# A minibinder for an ECF sigma factor from Chitinophaga

The target is RNA polymerase sigma-70 factor (ECF subfamily) from Chitinophaga.

Target sequence: MTAHSTDIALFHLVKANSIEGFTALYARHWEELYGYAFKILPDKDHVEDVLQELFLHIWDKRDTINIESSVKAYLFKSLKNRIYNFLKANAVKHAHYQVLLNSISSLAEEDTIIEKKEHTKRLLHHLEVLPDKMRRIAKLYLMEGLNIKEISDHLSLSEHTIRNQLNNVRRRLLRK

Starting binder: MLMRLARSAFRLFISAMRKNYGGDHMSPEFRPMAEAFLSLFLLLADEIRKKKKKKKKKKKKKK

Predicted starting complex, target first:
């Protein structure tokens, strides 16, 4: 069964109000969606807010959404638009968000590329090539879900050091 | 208050999903928990949506 076929079947289950189908759909795509959003958004709390809005929209509008091509492409296009709207709505208060908006500008060109990237590198692969200290911190933050204070306690490093390392992770991910 | 509860339920769902990461399938001990949190999130989201619809109808009845 191809990835497109499995996604289509899961989305039909979502249209049939299946919680199990919805959970499976999230499980298949969450890492790529999360990693994509984390490259752009300022912290994991904002990433999780955007993901919440995306999946709430899918559930709330499941009866009317028609996916004629790729479920993955739909998810990424919807995610991109929500990140863009978040940054644009907040750009007046946070001038540096304009730089992040520019990072999104290639997303329209990438819709087709995203559909074809079924075998491309995942977030975990990008993390594995980071320097050791940065990689440990990024994995605790992004994969284990620890907040900055918890990582600070776990590694016996200051919260400032943890934040600085996470900012370095974002810069490296954006360069790719 | 409903928005805060919905946000918390979704974040607990995400947390359960992260603890099971390693493939397309959840670990059996976390699957019922993840599904319960997602169900709570979706229930709360439906209540928020109904609340917004009632506010929109009230605005239309006020000139």
């Amino acid at each position: 069964m191809t990835a497109h076929s499995t996604d289509i079947a899961l989305f039909h289950l979502v249209k049939a109000n299946s919680i199990e189908g919805f959970t499976a759909l999230y499980a298949r795509h969450w890492e790529e969606l999360y990693g994509y959003a984390f490259k752009i958004l300022p912290d994991k709390d904002h990433v999780e807010d955007v993901l919440q809005e995306l999946f709430l929209h899918i559930w709330d509008k499941r009866d009317t959404i028609n996916i004629e091509s790729s479920v993955k492409a739909y998810l990424f296009k919807s995610l991109k638009n929500r990140i863009y709207n978040f940054l644009k709505a907040n750009a007046v208060k946070h001038a540096h968000y304009q730089v992040l908006l520019n990072s999104i500008s290639s997303l329209a060109e990438e819709d087709t590329i995203i559909e074809k990237k079924e075998h491309t590198k995942r977030l975990l692969h990008h993390l594995e090539v980071l320097p050791d200290k940065m990689r440990r911190i990024a994995k605790l933050y992004l994969m284990e879900g620890l907040n900055i204070k918890e990582i600070s306690d776990h590694l016996s490093l200051s919260e400032h050091t943890i934040r600085n390392q996470l900012n370095n992770v974002r810069r490296r991910l954006l360069r790719k | 208050m409903l928005m805060r509860l919905a946000r918390s339920a979704f974040r607990l769902f995400i947390s359960a999903m992260r603890k099971n990461y390693g493939g397309d399938h959840m670990s059996p001990e976390f699957r019922p928990m993840a599904e319960a949190f997602l169900s709570l999130f979706l229930l709360l989201a439906d209540e928020i949506r109904k609340k917004k619809k009632k506010k929109k109808k009230k605005k239309k009845k006020k000139k």

Every structure we discuss comes from a model, and every effect on binding is computed from those structures rather than measured.

## Charged side chains on the two helices

We begin on the binder's second helix with A45V/R49D. A45 rests against the target's L56, and R49 forms a salt bridge with the target's D60. Our calculations indicate that the pair disfavors complex formation. The model cannot place this variant reliably, so we have no new contacts to inspect. Facing one aspartate with another is a plausible cost, though the bulkier valine may matter too.

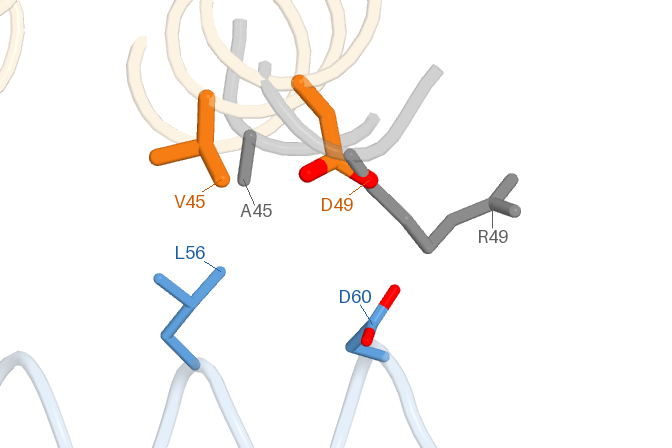
R49D and A45V beside target L56 and D60, with old side chains in gray, new ones in orange and target residues in blue. The close-ups each come from a single predicted structure, whose polar contacts are dashed; the text counts only contacts that most of the models share.

Round two takes R7H/R11H to the first helix. Binder R7 pairs with the target's D49, while R11 bridges to its D45, E48 and D49 and hydrogen-bonds to the D45 backbone. In silico, these changes should lower affinity. Again no dependable complex emerges. Histidine is shorter than arginine and mostly uncharged, so it probably serves this acidic patch poorly.

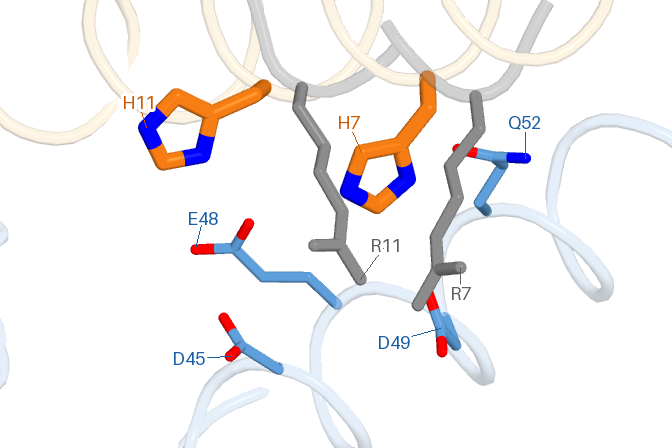
R11H and R7H with target D45, E48, D49 and Q52.

## The connecting loop and the aromatic surface

Next comes M26L, at a binder loop position with no lasting target contact. The model suggests that this leaves affinity about where it was. Leucine finds no steady partner either, which fits the result. The starting design remains our parent sequence, the best so far and the one we build on.

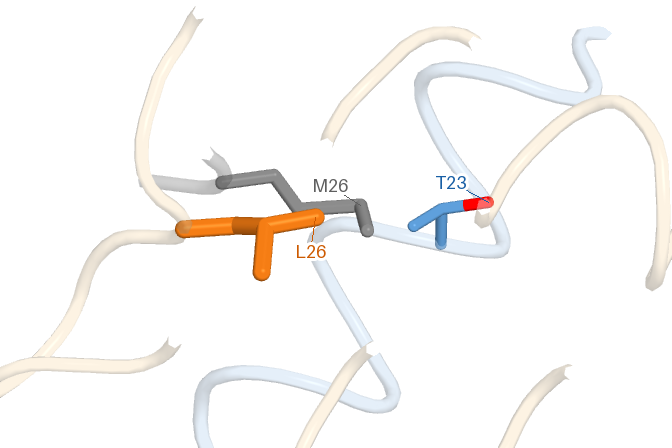
M26L near target T23.

In round four we try F41T/L42H. Binder F41 lies against the target's Q52 and L56, and L42 against its F22 and W59. Here we compute weaker binding, and the binder's position becomes uncertain. Two greasy side chains have turned polar, which likely spoils the fit to a largely hydrophobic surface.

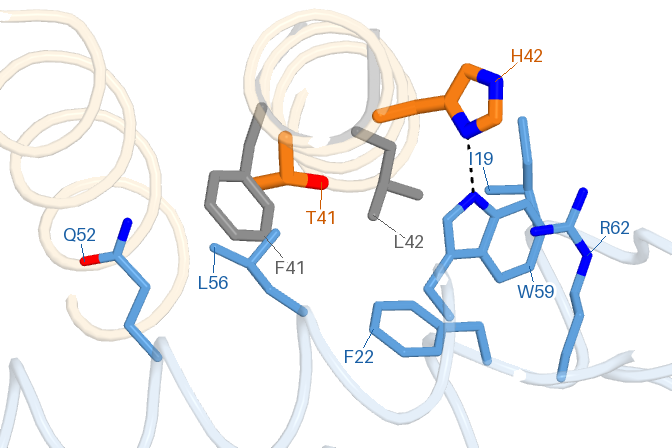
L42H and F41T among target I19, F22, Q52, L56, W59 and R62.

Round five brings I14H/S39A. Binder I14 contacts the target's E48, and S39 only grazes its I19. With these changes, the binder is predicted to bind far more readily. H14 hydrogen-bonds to the target's Y26 and nestles against W30, Y34 and E48, while A39 still just brushes I19. Binder R18 loses a hydrogen bond to target Y34. A polar ring seems well suited to this mixed aromatic and acidic site, but we have not tested either change alone. Both enter the parent sequence.

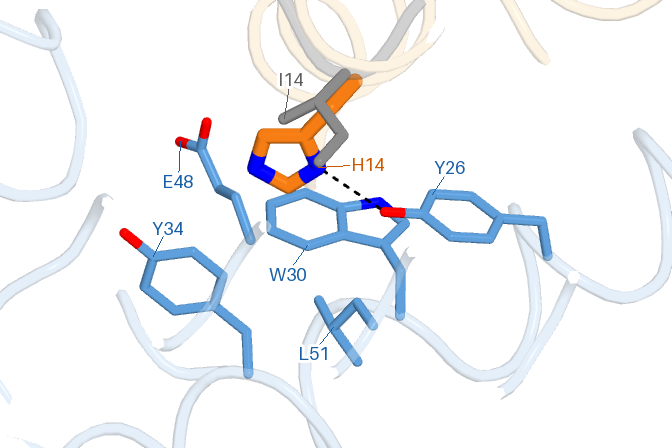
I14H among target Y26, W30, Y34, E48 and L51.

One helical turn along, we make M17F, where the methionine covers the target's Y26, A27 and W30. Our calculations indicate that this is roughly neutral toward complex formation. The ring keeps those partners and adds target T23, while binder M26 loses its own contact with T23. Apparently either hydrophobic side chain will do, and we keep methionine.

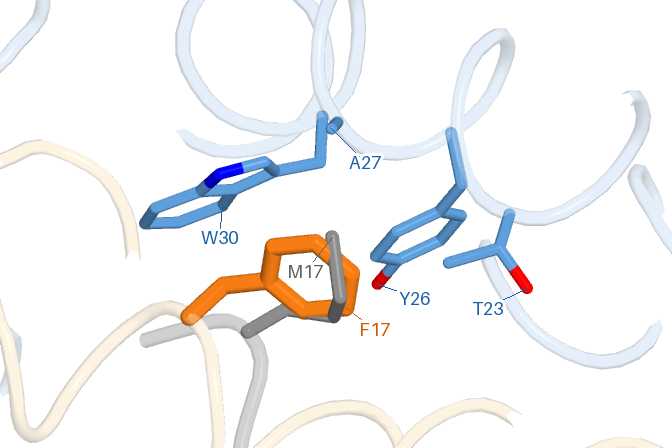
M17F against target T23, Y26, A27 and W30.

Round seven is F10G/F13G. Both binder rings touch the target's Y26, and F10 also reaches L51 and Q52. In silico, affinity should fall sharply. The model finds no trustworthy binding arrangement. Glycine removes the packing surface and tends to destabilize helices, and either effect could be responsible.

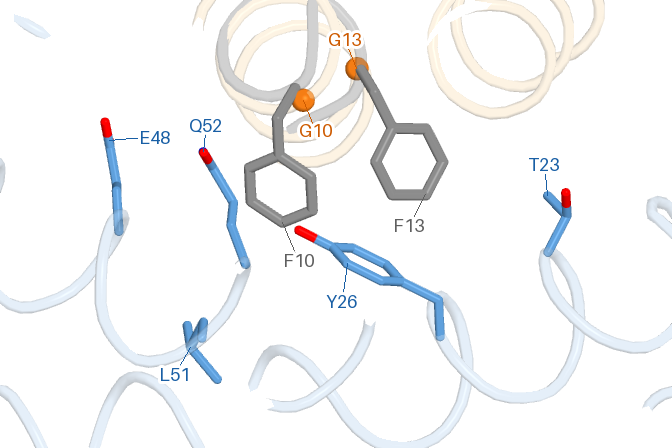
F10G and F13G with target T23, Y26, E48, L51 and Q52.

## The edges of the binding face

Now consider R7F/R18V. Binder R7 has its salt bridge to the target's D49, and R18 has one to E48 while lying along W30 and M143. The model suggests that the pair leaves affinity lower than before. F7 settles against target Q52, and V18 retains W30 and M143, but both salt bridges are gone. Hydrophobic contact seems not to replace charge pairing here.

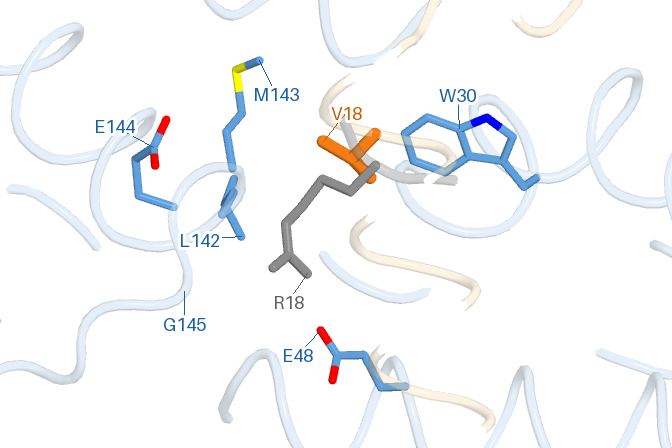
R18V with target W30, E48, L142, M143, E144 and G145.

Round nine combines M17F/L42F. Binder M17 sits on the target's Y26, A27 and W30, and L42 on its F22 and W59. Computed binding is essentially unaltered. F17 keeps the same partners and F42 adds target I19, but binder R18 and Y21 lose contact with target W30. Gains and losses may cancel, and the parent sequence stands.

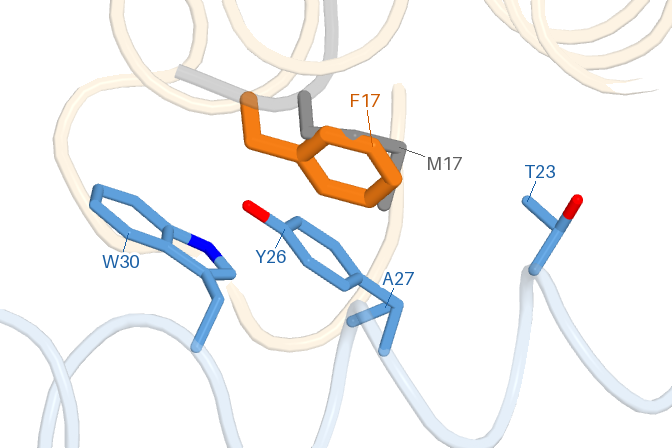
M17F beside target T23, Y26, A27 and W30.

For round ten we make A6R, at a binder position that has no consistent contact with the target. The binder is now predicted to bind more readily. The arginine itself only skims the target's Q52 and L56. Elsewhere, binder R18 gains a hydrogen bond to the backbone of target M143, and binder D46 gains one to target W59, though it also sits near the like-charged D60. The benefit may be indirect, since the arginine's own contacts hardly explain it. We carry A6R forward.

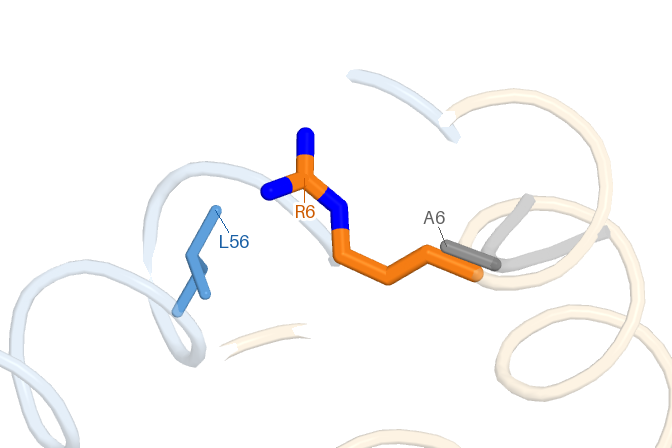
A6R near target L56.

Then we try G23F/A45K. G23, in the binder's loop, lightly touches the target's R122, and A45 lightly touches its L56 and D60. Our calculations indicate that these changes strongly disfavor complex formation. K45 gains a salt bridge to target D60, but F23 finds no steady partner. Binder Y21 and D46 lose hydrogen bonds to the target's L124 backbone and W59, respectively. The loop may need glycine's flexibility, or position 45 may need to stay small. Either way, a new salt bridge is no guarantee of a gain.

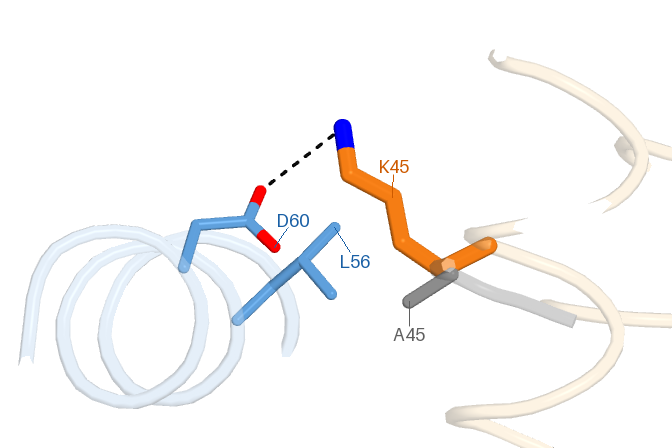
A45K with target L56 and D60.

Round twelve is R7L/A39R. Binder R7 pairs with the target's D49, and A39 sits at the fringe of its I19. In silico, affinity should be much lower. The binder shifts, with L7 against target D49 and Q52, and R39 against I19, L142 and G145. Binder Y21 loses its hydrogen bond to target E31, and R18 loses its bond to the M143 backbone. The missing charge at 7 and the added bulk at 39 could each drive this rearrangement.

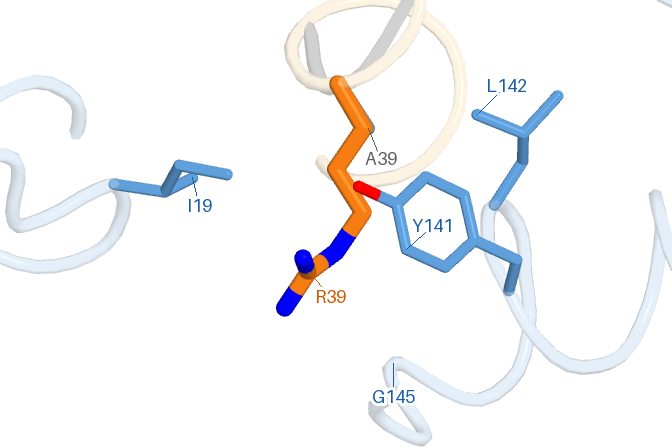
A39R with target I19, Y141, L142 and G145, with the old binder laid onto the new pose.

Next, F10V/R49H alters both helices. Binder F10 packs against the target's Y26, L51 and Q52, while R49 pairs with its D60 and lies near its positively charged R62. The model suggests that this leaves affinity far lower than before, and it cannot settle on a bound position. Valine probably cannot fill the ring's space, and histidine would be a poor partner for the aspartate. Both positions have featured in earlier losses, though never alone.

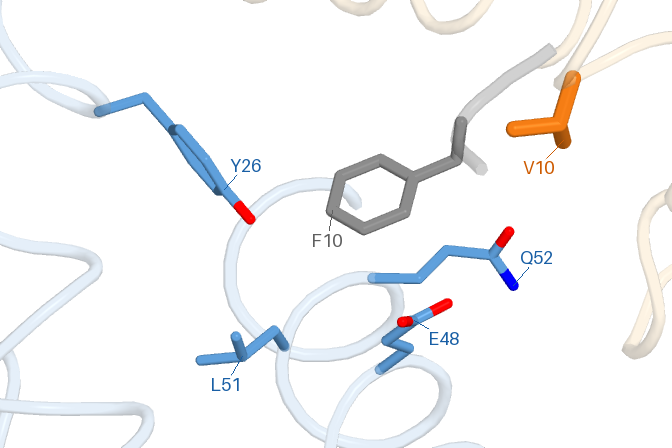
F10V with target Y26, E48, L51 and Q52, with the variant laid onto the earlier design's pose.

## Around the target's tryptophans and Y26

In round fourteen we make R18K/L42F. Binder R18 contacts the target's W30 and M143, hydrogen-bonds to the M143 backbone and pairs with E48; L42 lies on the target's F22 and W59. We compute weaker binding. In a shifted complex, K18 keeps W30 and the backbone bond but loses the salt bridge, and F42 spreads across target I19, F22, L56 and W59. Binder H14 slips off target Y34 and E48. L42F was tolerated alongside M17F, so suspicion falls on lysine, whose charge alone may not replace arginine's reach and flat tip.

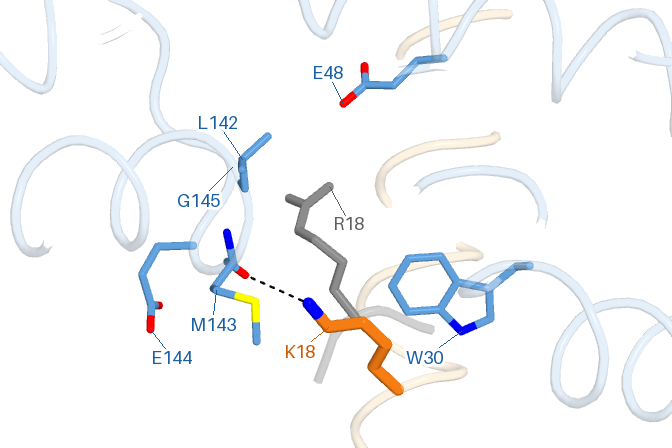
R18K with target W30, E48, L142, M143, E144 and G145.

Round fifteen is R11N/R18I. Binder R11 bridges to the target's D45 and E48, and R18 links its E48, W30 and M143. The binder is now expected to bind less readily. N11 scarcely reaches E48, and I18 keeps only the packing against W30 and M143. Every replacement at 18 has lost the E48 salt bridge and fared worse, which suggests that the bridge matters, although a second change has always come along.

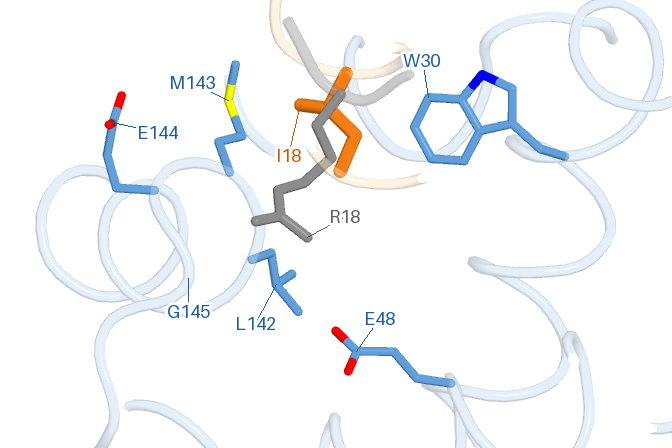
R18I with target W30, E48, L142, M143, E144 and G145.

We turn to F13A/L38F. Binder F13 contacts the target's T23 and Y26, and L38 its F22 and T23. Our calculations indicate that the pair favors complex formation. A13 makes no steady contact, while F38 keeps F22 and T23 and extends to Y26. In effect, the second helix now supplies the ring that the first gave up, so the changes may complement each other. This also hints that the large loss with F10G/F13G owed more to F10, or to glycine itself, than to the ring at 13. Both changes join the parent sequence.

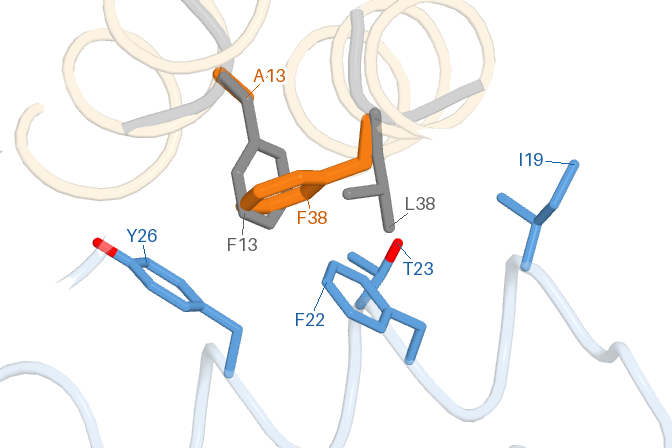
L38F and F13A with target I19, F22, T23 and Y26.

Round seventeen is M17F/L42A. Binder M17 rests on the target's Y26, A27 and W30, and L42 on its I19, F22 and W59. In silico, this should lower affinity. F17 keeps the same partners. A42 still touches F22 and W59 and makes a backbone hydrogen bond to W59, but loses I19. Since M17F was neutral in an earlier parent sequence, the smaller side chain at 42 is the likelier cause.

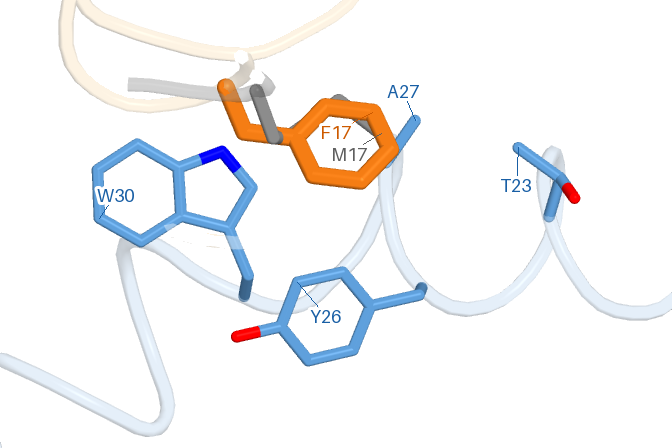
M17F with target T23, Y26, A27 and W30.

## The interface as a whole

The best design comes from round sixteen and carries A6R/F13A/I14H/L38F/S39A. It is predicted to bind far better than the starting design, and the model places it on the target with confidence.

Final binder: MLMRLRRSAFRLAHSAMRKNYGGDHMSPEFRPMAEAFFALFLLLADEIRKKKKKKKKKKKKKK

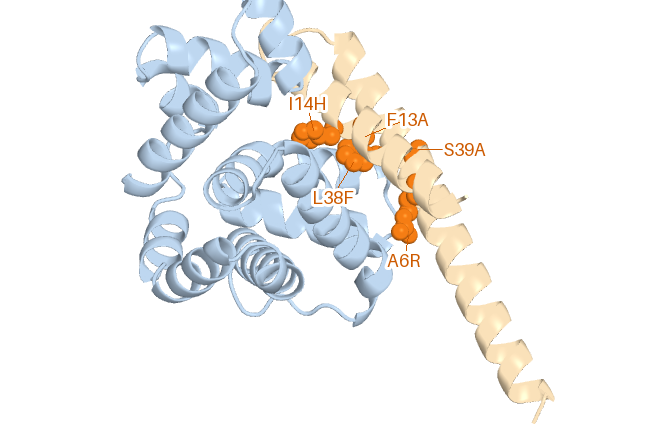
The final complex, with the target in pale blue, the binder in pale orange and side chains that differ from the start as orange spheres.

So what does this target want? Remembering that most changes came in pairs, the predictions favor a hydrophobic center bordered by positive charges. On the binder's first helix, that means a large ring at 10 against target Y26, L51 and Q52, and methionine or phenylalanine at 17. Histidine at 14 supplies both packing and a hydrogen bond to target Y26. Binder Y21, never varied, covers target W30 and hydrogen-bonds to E31.

On the second helix, they favor phenylalanine at 38, together with alanine at 13, to cover the target's F22, T23 and Y26. Binder F41 lies on target Q52 and L56, and position 42 suits a sizable hydrophobic residue against target I19, F22 and W59. Around this center, they favor arginines at 7, 11 and 18 for the target's D45, E48 and D49, and at 49 for its D60. Arginine at 6 also helps in the model, for less obvious reasons.

The predictions argue against replacing those salt-bridging arginines, and against small or polar residues at 10, 41 and 42. More tentatively, they favor keeping binder positions 39 and 45 small and leaving the loop's G23 in place.